# Editing a minibinder against the ribonuclease P protein component

The surface covered by this binder consisted of several β-strands with exposed aromatic and aliphatic side chains, bordered by helices and loops rich in charged residues. It belonged to the ribonuclease P protein component of Maridesulfovibrio salexigens. All structures and binding effects described here were computed, and none was measured.

Target sequence: MSRLSWKKEHKLLRKPEFDLCYEQGKKLFTKSFILFVLCHGSGPSGVRLGLTVSRKKGPAVVRNRIKRVLRSYFRINQEIFQVRADIIIVPKRALDGKTITYALAEKELLPMVGKINKLSCGGE

Starting 84-residue minibinder: MSEELRKIVDELEEEEWVQALARSASFSLRRELPEGMSLEEMGELVLRWYRRQLANSVVTAGEVFPEYTAEEAALAMARWIQNQ

The two are predicted to dock like this:
């Protein structure tokens, strides 16, 4: 199991990389989230996560809870991703940030892992 | 456009998820969005694009966004693109 930090190397930090992922990423839709997935190649544990959580979701405590749950999901499950990809997750308006749980994230995101692993990553 | 629709589109245009999708649509449709295209024409192009994106999902558009129709979202995306 990778003990690599879910900090800098797994975070999508730079504006041009966010912009590229929004523009060219594959769009995947769940009940609570929109995912923009830009695949760069094959390989285990190669996901970088970006999060866009609207101020409309609530105060900082609520927004930080959403971020913590999503980061935990990706940190815990990094080895089941078989691609090197940038993923931006945008919570939808209907998501209740006060009640989001790891179980909710797992239920909605696990089917997306399969779809992401099947992406054709033409730019390796 | 009706006053009710205008209010919905105004609200949607400020949503981060709409703006993110609009940026993607603008890039994808860049060769089909000539200057001077009406909002209605652009809305139809964006709607067709948006429906293709939703078809690649595990759910239909109505199941994903119960508060808004795909038509309302696409029109908001189109207007955001025109205002950039």
């Amino acid at each position: 199991m990778s003990r690599l930090s879910w900090k800098k190397e797994h975070k999508l930090l730079r504006k041009p990389e966010f912009d590229l992922c929004y523009e060219q990423g594959k769009k995947l839709f769940t009940k609570s989230f929109i995912l923009f997935v830009l695949c760069h190649g094959s390989g285990p544990s190669g996901v970088r996560l970006g999060l866009t959580v609207s101020r409309k979701k609530g105060p900082a405590v609520v927004r930080n809870r959403i971020k913590r749950v999503l980061r935990s999901y990706f940190r815990i499950n990094q080895e089941i991703f078989q691609v090197r990809a940038d993923i931006i997750i945008v919570p939808k308006r209907a998501l209740d940030g006060k009640t989001i749980t790891y179980a909710l994230a797992e239920k909605e995101l696990l089917p997306m892992v399969g779809k992401i692993n099947k992406l054709s990553c033409g730019g390796e | 456009m009706s006053e009710e629709l205008r209010k919905i589109v105004d609200e949607l245009e400020e949503e981060e998820w709409v703006q993110a999708l609009a940026r993607s649509a603008s890039f994808s449709l860049r060769r089909e969005l000539p200057e001077g295209m009406s909002l209605e024409e652009m809305g139809e192009l964006v709607l067709r694009w948006y429906r293709r994106q939703l078809a690649n999902s595990v759910v239909t558009a109505g199941e994903v966004f119960p508060e808004y129709t795909a038509e309302e979202a696409a029109l908001a995306m189109a207007r955001w693109i025109q205002n950039q």

The binder met this surface mainly through its second and third helices and nearby loops. Each design was made from, and compared with, the best one so far, called the parent sequence.

## E15R

Binder Glu15, in the loop before helix 2, formed salt bridges with target Lys56 and Arg93. With arginine there, predicted affinity was far lower. No reliable pose emerged, probably because the new positive charge was repelled by those basic residues.

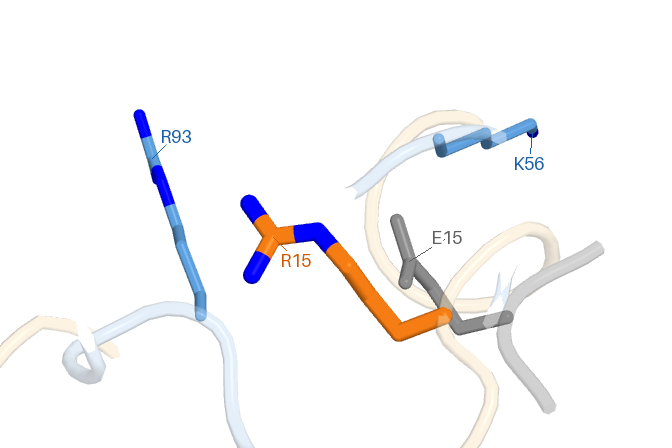
E15R beside target Lys56 and Arg93, with the old side chain gray, the new one orange and target residues blue. In every panel, a dashed line is a polar contact in that particular model; only those that persist from model to model count as bonds in the text.

## F27N

Asparagine replaced binder Phe27, which lay against target Glu23 and Gln24 from helix 2. The design ranked far lower and could not be placed with confidence. A small polar amide likely could not supply the ring's packing surface.

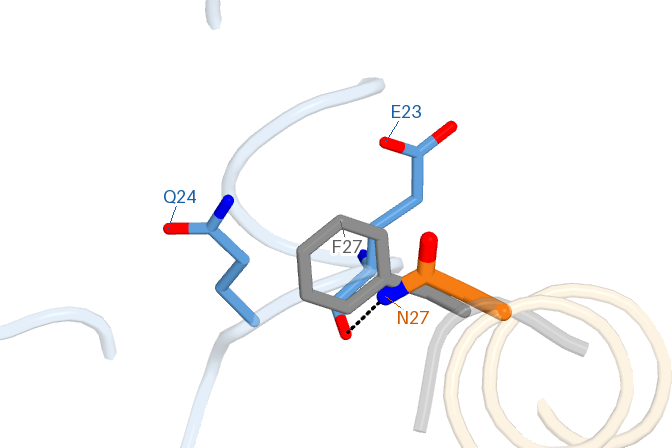
F27N with target Glu23 and Gln24.

## R23Y and F27L

Binder Arg23 paired with target Asp19 but sat near the like charge of Lys15. It became tyrosine, while binder Phe27, on target Glu23 and Gln24, became leucine. The modelled interface improved greatly, and this became the parent sequence.

Tyr23 hydrogen-bonded to target Lys15 and Asp19 and packed against Asp19 and Tyr22, while Leu27 touched target Asp19 and Glu23. Relieving repulsion while keeping nonpolar packing may explain the gain, though neither edit was tested alone.

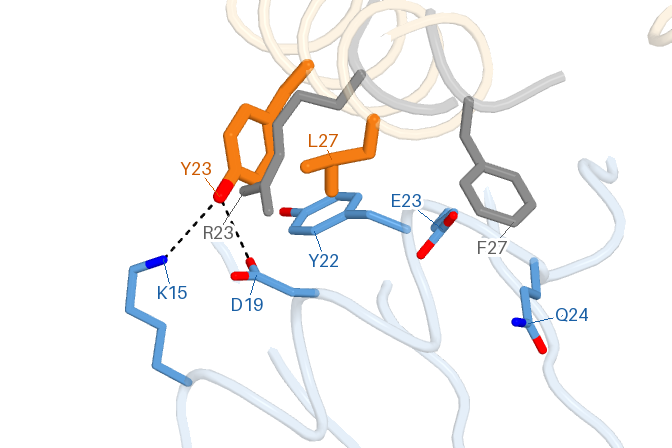
R23Y and F27L with target Lys15, Asp19, Tyr22, Glu23 and Gln24.

## E16M

At the start of helix 2, binder Glu16 touched target Val53 and Ser54 and hydrogen-bonded to the Ser54 backbone. Methionine made a better predicted binder and was carried forward. It rested on target Thr52, Ser54 and Val90, suggesting that this site suited an uncharged side chain able to reach the valine.

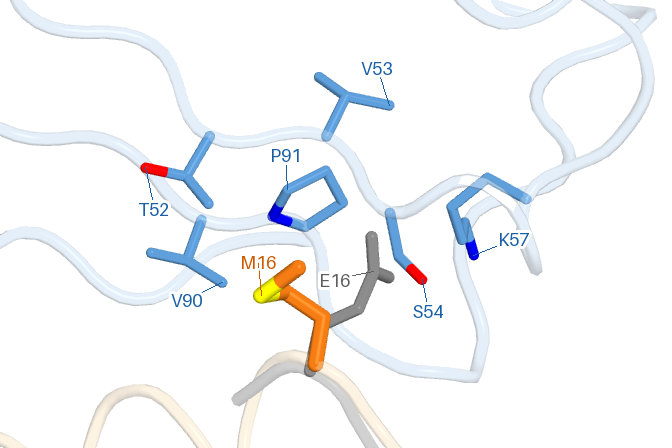
E16M with target Thr52, Val53, Ser54 and Val90.

## M16Q

The binder's new Met16, against target Thr52, Ser54 and Val90, was changed to glutamine. Predicted affinity was essentially unchanged, so methionine stayed. Glutamine still reached Val90 and hydrogen-bonded to Thr52 and the Ser54 backbone, apparently a fair exchange for methionine's hydrophobicity.

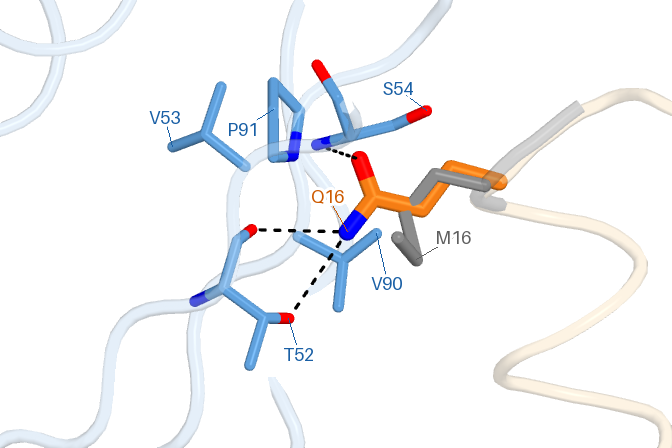
M16Q with target Thr52, Val53, Ser54 and Val90.

## Q53S

In helix 3, binder Gln53 leaned on target Lys27. Shortened to serine, it gave a design predicted to bind far worse. Serine only grazed target Lys27 and Phe29, and binder Ser57 lost its hydrogen bond to the Lys27 backbone. Glutamine's length probably helped seat the helix on this strand, and new packing elsewhere did not compensate.

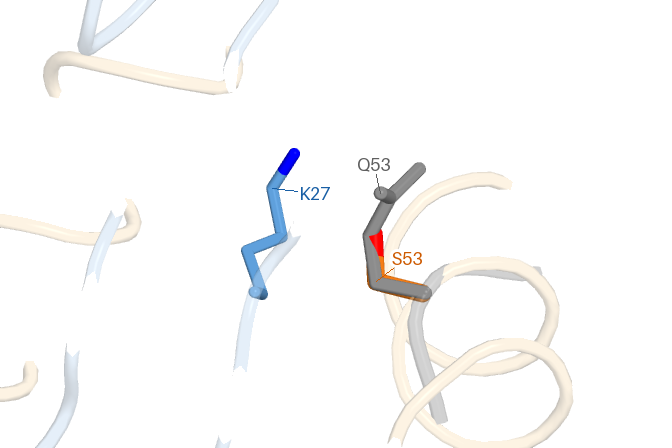
Q53S with target Lys27.

## S24A and Q53D

Binder Ser24 touched target Tyr22 and Phe36 and hydrogen-bonded to Lys27 and the Tyr22 backbone. It became alanine, and binder Gln53, also on Lys27, became aspartate. The pair ranked far lower, with no dependable pose. Losing the hydroxyl, shortening position 53 again, or both could have been responsible.

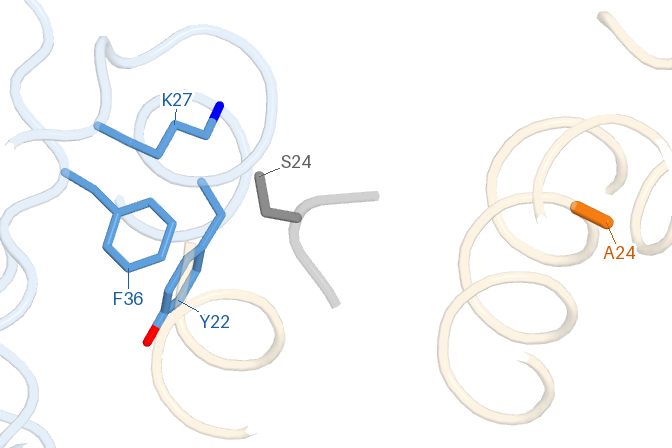
S24A, laid onto the earlier design's pose, with target Tyr22, Lys27 and Phe36.

## L47A

Binder Leu47, in helix 3, had no steady contact with the target. Alanine there made a poorer predicted binder. It had no steady contact either, and binder Tyr50 gained one with target Phe29, so the contacts did not explain the drop. Leucine may have supported the binder's own fold.

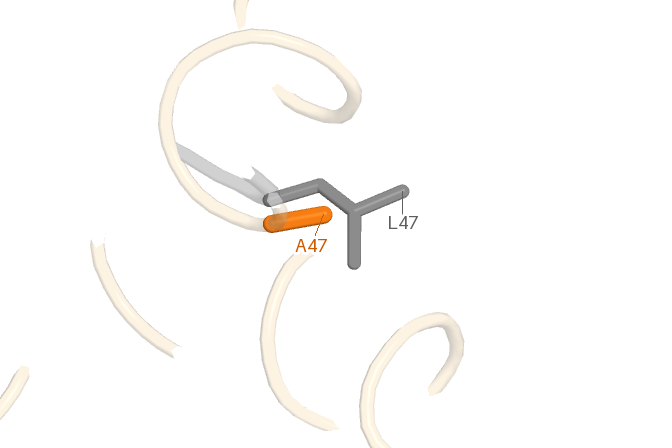
L47A, with no target residue close enough to draw.

## V64A

In the loop after helix 3, binder Val64 touched target Phe29 and made a backbone hydrogen bond to Lys92. Trimming it to alanine lowered predicted affinity. Both contacts survived, so the cause was unclear, though a lone methyl group may have covered the ring less well.

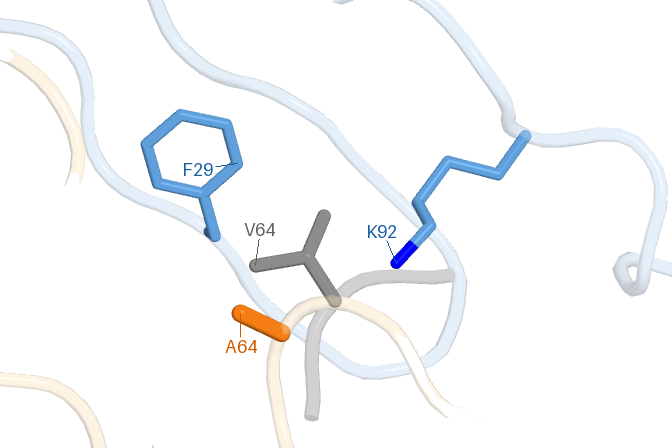
V64A with target Phe29 and Lys92.

## M16Q and W17S

Glutamine again replaced binder Met16, on target Thr52, Ser54 and Val90, while serine replaced binder Trp17, on target Lys92. This design ranked higher and became the parent sequence.

Gln16 hydrogen-bonded to the target backbone at Thr52 and Ser54, and Ser17 fitted against target Ile34 and Lys92. Binder Glu63 gained a backbone hydrogen bond to Lys92, although binder Leu54 and Phe65 lost contacts. Since M16Q alone was neutral, W17S likely drove the gain, perhaps by making room around Lys92.

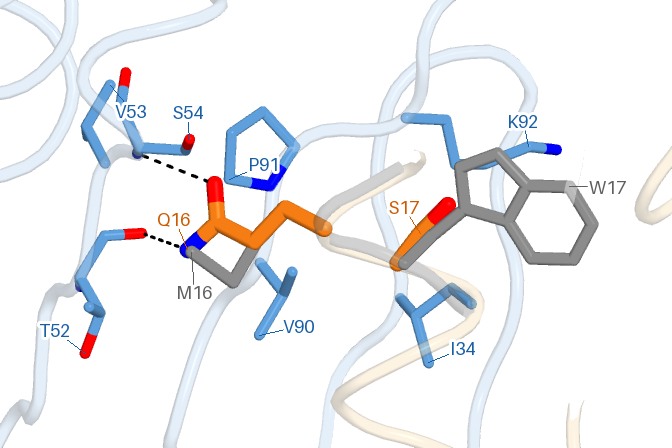
M16Q and W17S with target Ile34, Thr52, Ser54, Val90 and Lys92.

## E15W

Binder Glu15, now packed and salt-bridged against target Arg93, became tryptophan. The ranking hardly moved, and glutamate was retained. The indole lay against Arg93, where its packing plausibly made up for the lost salt bridge.

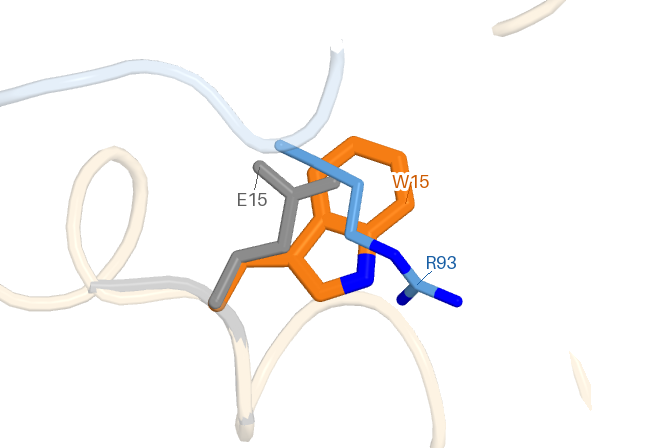
E15W with target Arg93.

## E15W and L21R

The same replacement of binder Glu15, beside target Arg93, was combined with arginine in place of binder Leu21, which covered target Ile34 and Phe36 from helix 2. Predicted affinity was far lower, and the pose was uncertain. Because E15W alone was tolerated, the likely cause was L21R pushing a charge onto a hydrophobic patch.

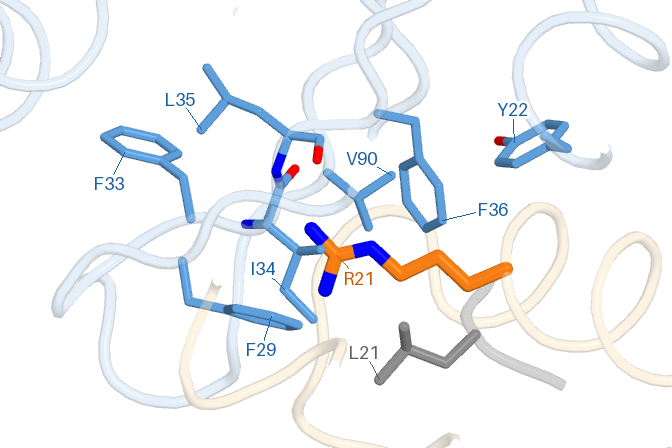
L21R, laid onto the earlier design's pose, with target Phe29, Ile34 and Phe36.

## L21R and Y23D

Binder Leu21, on target Ile34 and Phe36, again became arginine, while aspartate replaced binder Tyr23, which engaged target Lys15, Asp19 and Tyr22. The result was a far poorer predicted binder without a convincing pose. L21R may have sufficed, but aspartate also removed a ring and could have repelled Asp19.

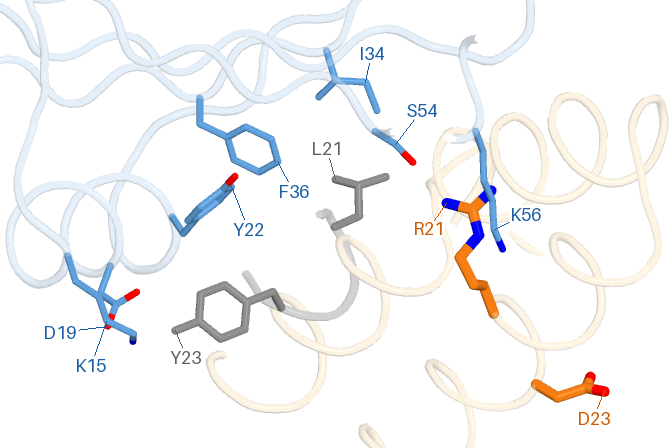
L21R and Y23D, laid onto the earlier design's pose, with target Lys15, Asp19, Tyr22, Ile34 and Phe36.

## E15Y and V64L

Tyrosine replaced binder Glu15, the partner of target Arg93, and leucine replaced binder Val64, beside target Phe29 and Lys92. The modelled interface deteriorated sharply.

Tyr15 hydrogen-bonded to Arg93, and Leu64 touched target Phe29, Ile34 and Lys92, but binder positions 63 and 64 both lost their backbone hydrogen bonds to Lys92. The larger leucine may have displaced the loop, although neither edit was isolated.

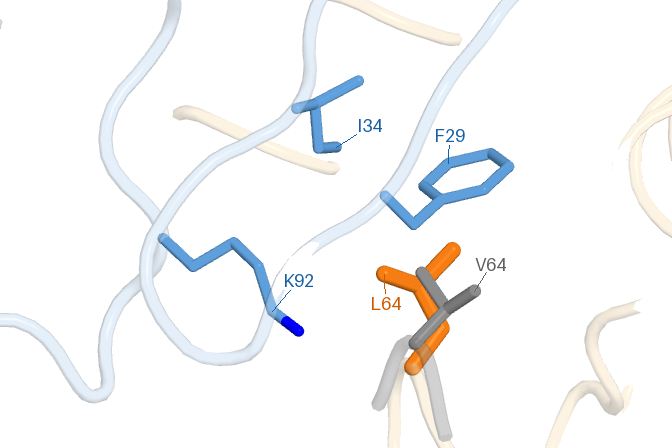
V64L with target Phe29, Ile34 and Lys92.

## E4R

Binder Glu4, in helix 1, made no lasting target contact. Reversing its charge left predicted affinity about the same, and the edit was not kept. Arginine also found no steady partner, and a new salt bridge from binder Glu67 to target Arg93 brought no evident benefit.

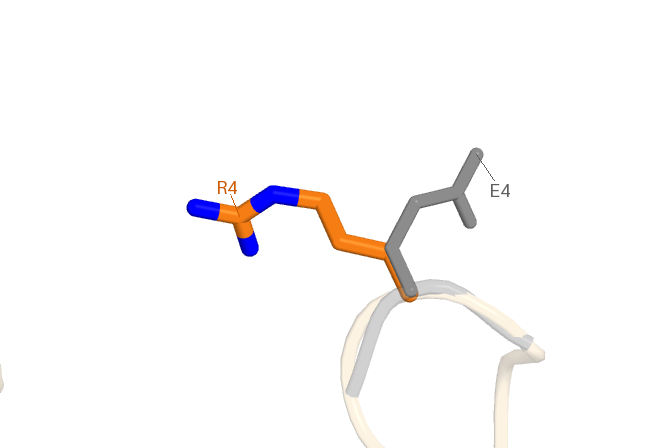
E4R, with no target residue near enough to show.

## Q16L and S17M

Binder Gln16, bonded to the target backbone at Thr52 and Ser54, became leucine, and binder Ser17, on target Ile34 and Lys92, became methionine. The design was predicted to bind worse.

Leu16 touched only Ser54, losing the hydrogen bonds and the reach to target Val90. Met17 kept serine's partners, but binder Val64 lost its bond to Lys92. Leucine's branched shape or renewed bulk at position 17 could account for the decline.

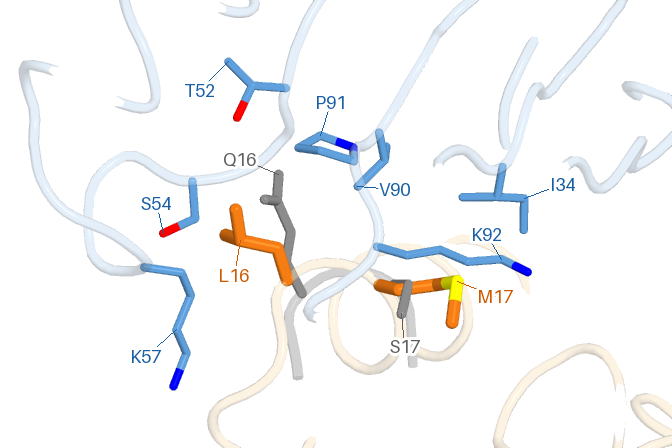
Q16L and S17M with target Ile34, Thr52, Ser54, Val90 and Lys92.

## Y23K and V59Y

Lysine replaced binder Tyr23, which hydrogen-bonded to target Lys15 and Asp19, and tyrosine replaced the binder's loop residue Val59, on target Phe29. This combination ranked lower.

Lys23 formed a salt bridge with Asp19 but put positive charge back near Lys15. Tyr59 stayed on Phe29 and hydrogen-bonded to its backbone and to target Lys115. Repulsion was a plausible cause, but the two effects were not separated.

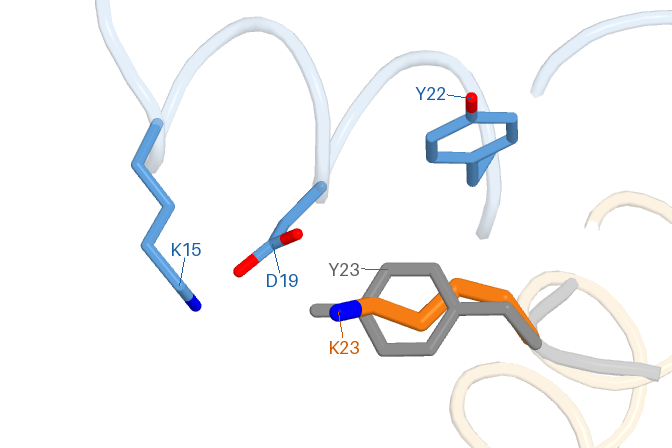
Y23K with target Lys15, Asp19 and Tyr22.

## V59W and V64Y

Binder Val59 and Val64, both against target Phe29, became tryptophan and tyrosine. Predicted affinity was lower. Trp59 had no steady contact, while Tyr64 left Phe29 and engaged only target Lys92. Binder Glu15 also lost its salt bridge, and Glu63 its backbone hydrogen bond. The rings were perhaps too large to sit where the valines had.

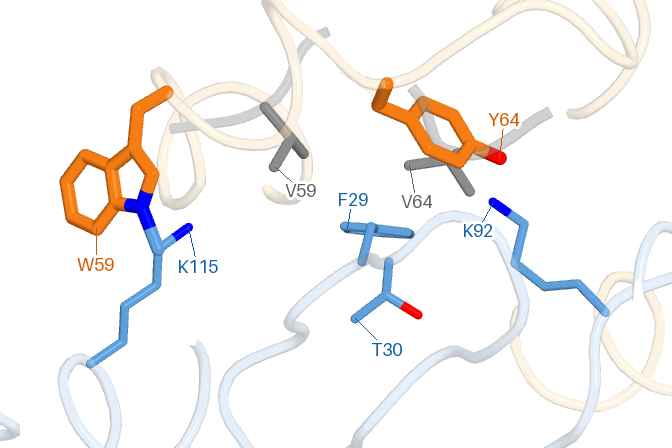
V59W and V64Y, with the old binder laid onto the new pose, beside target Phe29, Thr30, Lys92 and Lys115.

## What this target wants from a binder

The best design carried E16Q, W17S, R23Y and F27L. It ranked far higher than the start, and its interface was predicted with confidence.

Final sequence: MSEELRKIVDELEEEQSVQALAYSASLSLRRELPEGMSLEEMGELVLRWYRRQLANSVVTAGEVFPEYTAEEAALAMARWIQNQ

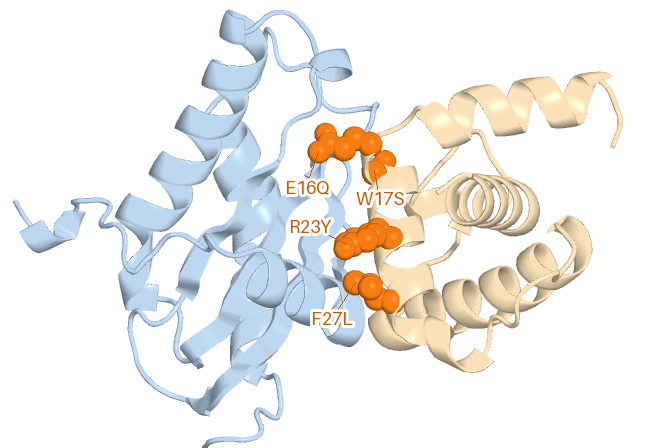
The final complex, with the target pale blue, the binder pale orange and side chains that differ from the start as orange spheres.

Along binder helix 2, the predictions favored hydrophobic Leu21 over target Ile34 and Phe36, glutamine or methionine at position 16 reaching target Val90, and a small residue at 17. Against the target helix bearing Lys15 and Asp19, they favored binder Tyr23 together with Leu27. Binder Ser24 and Gln53 held target Lys27, with clearer evidence for the glutamine. In the binder's loops, the preference was for compact valines at 59 and 64 on target Phe29, backbone hydrogen bonds to target Lys92, and glutamate or tryptophan at 15 beside target Arg93.

The predictions disfavored arginine at binder positions 15 and 21, asparagine at 27, and smaller side chains at 47, 53 and 64. Charge at 23 and extra bulk at 59 or 64 also looked unfavorable, though that evidence came only from paired edits.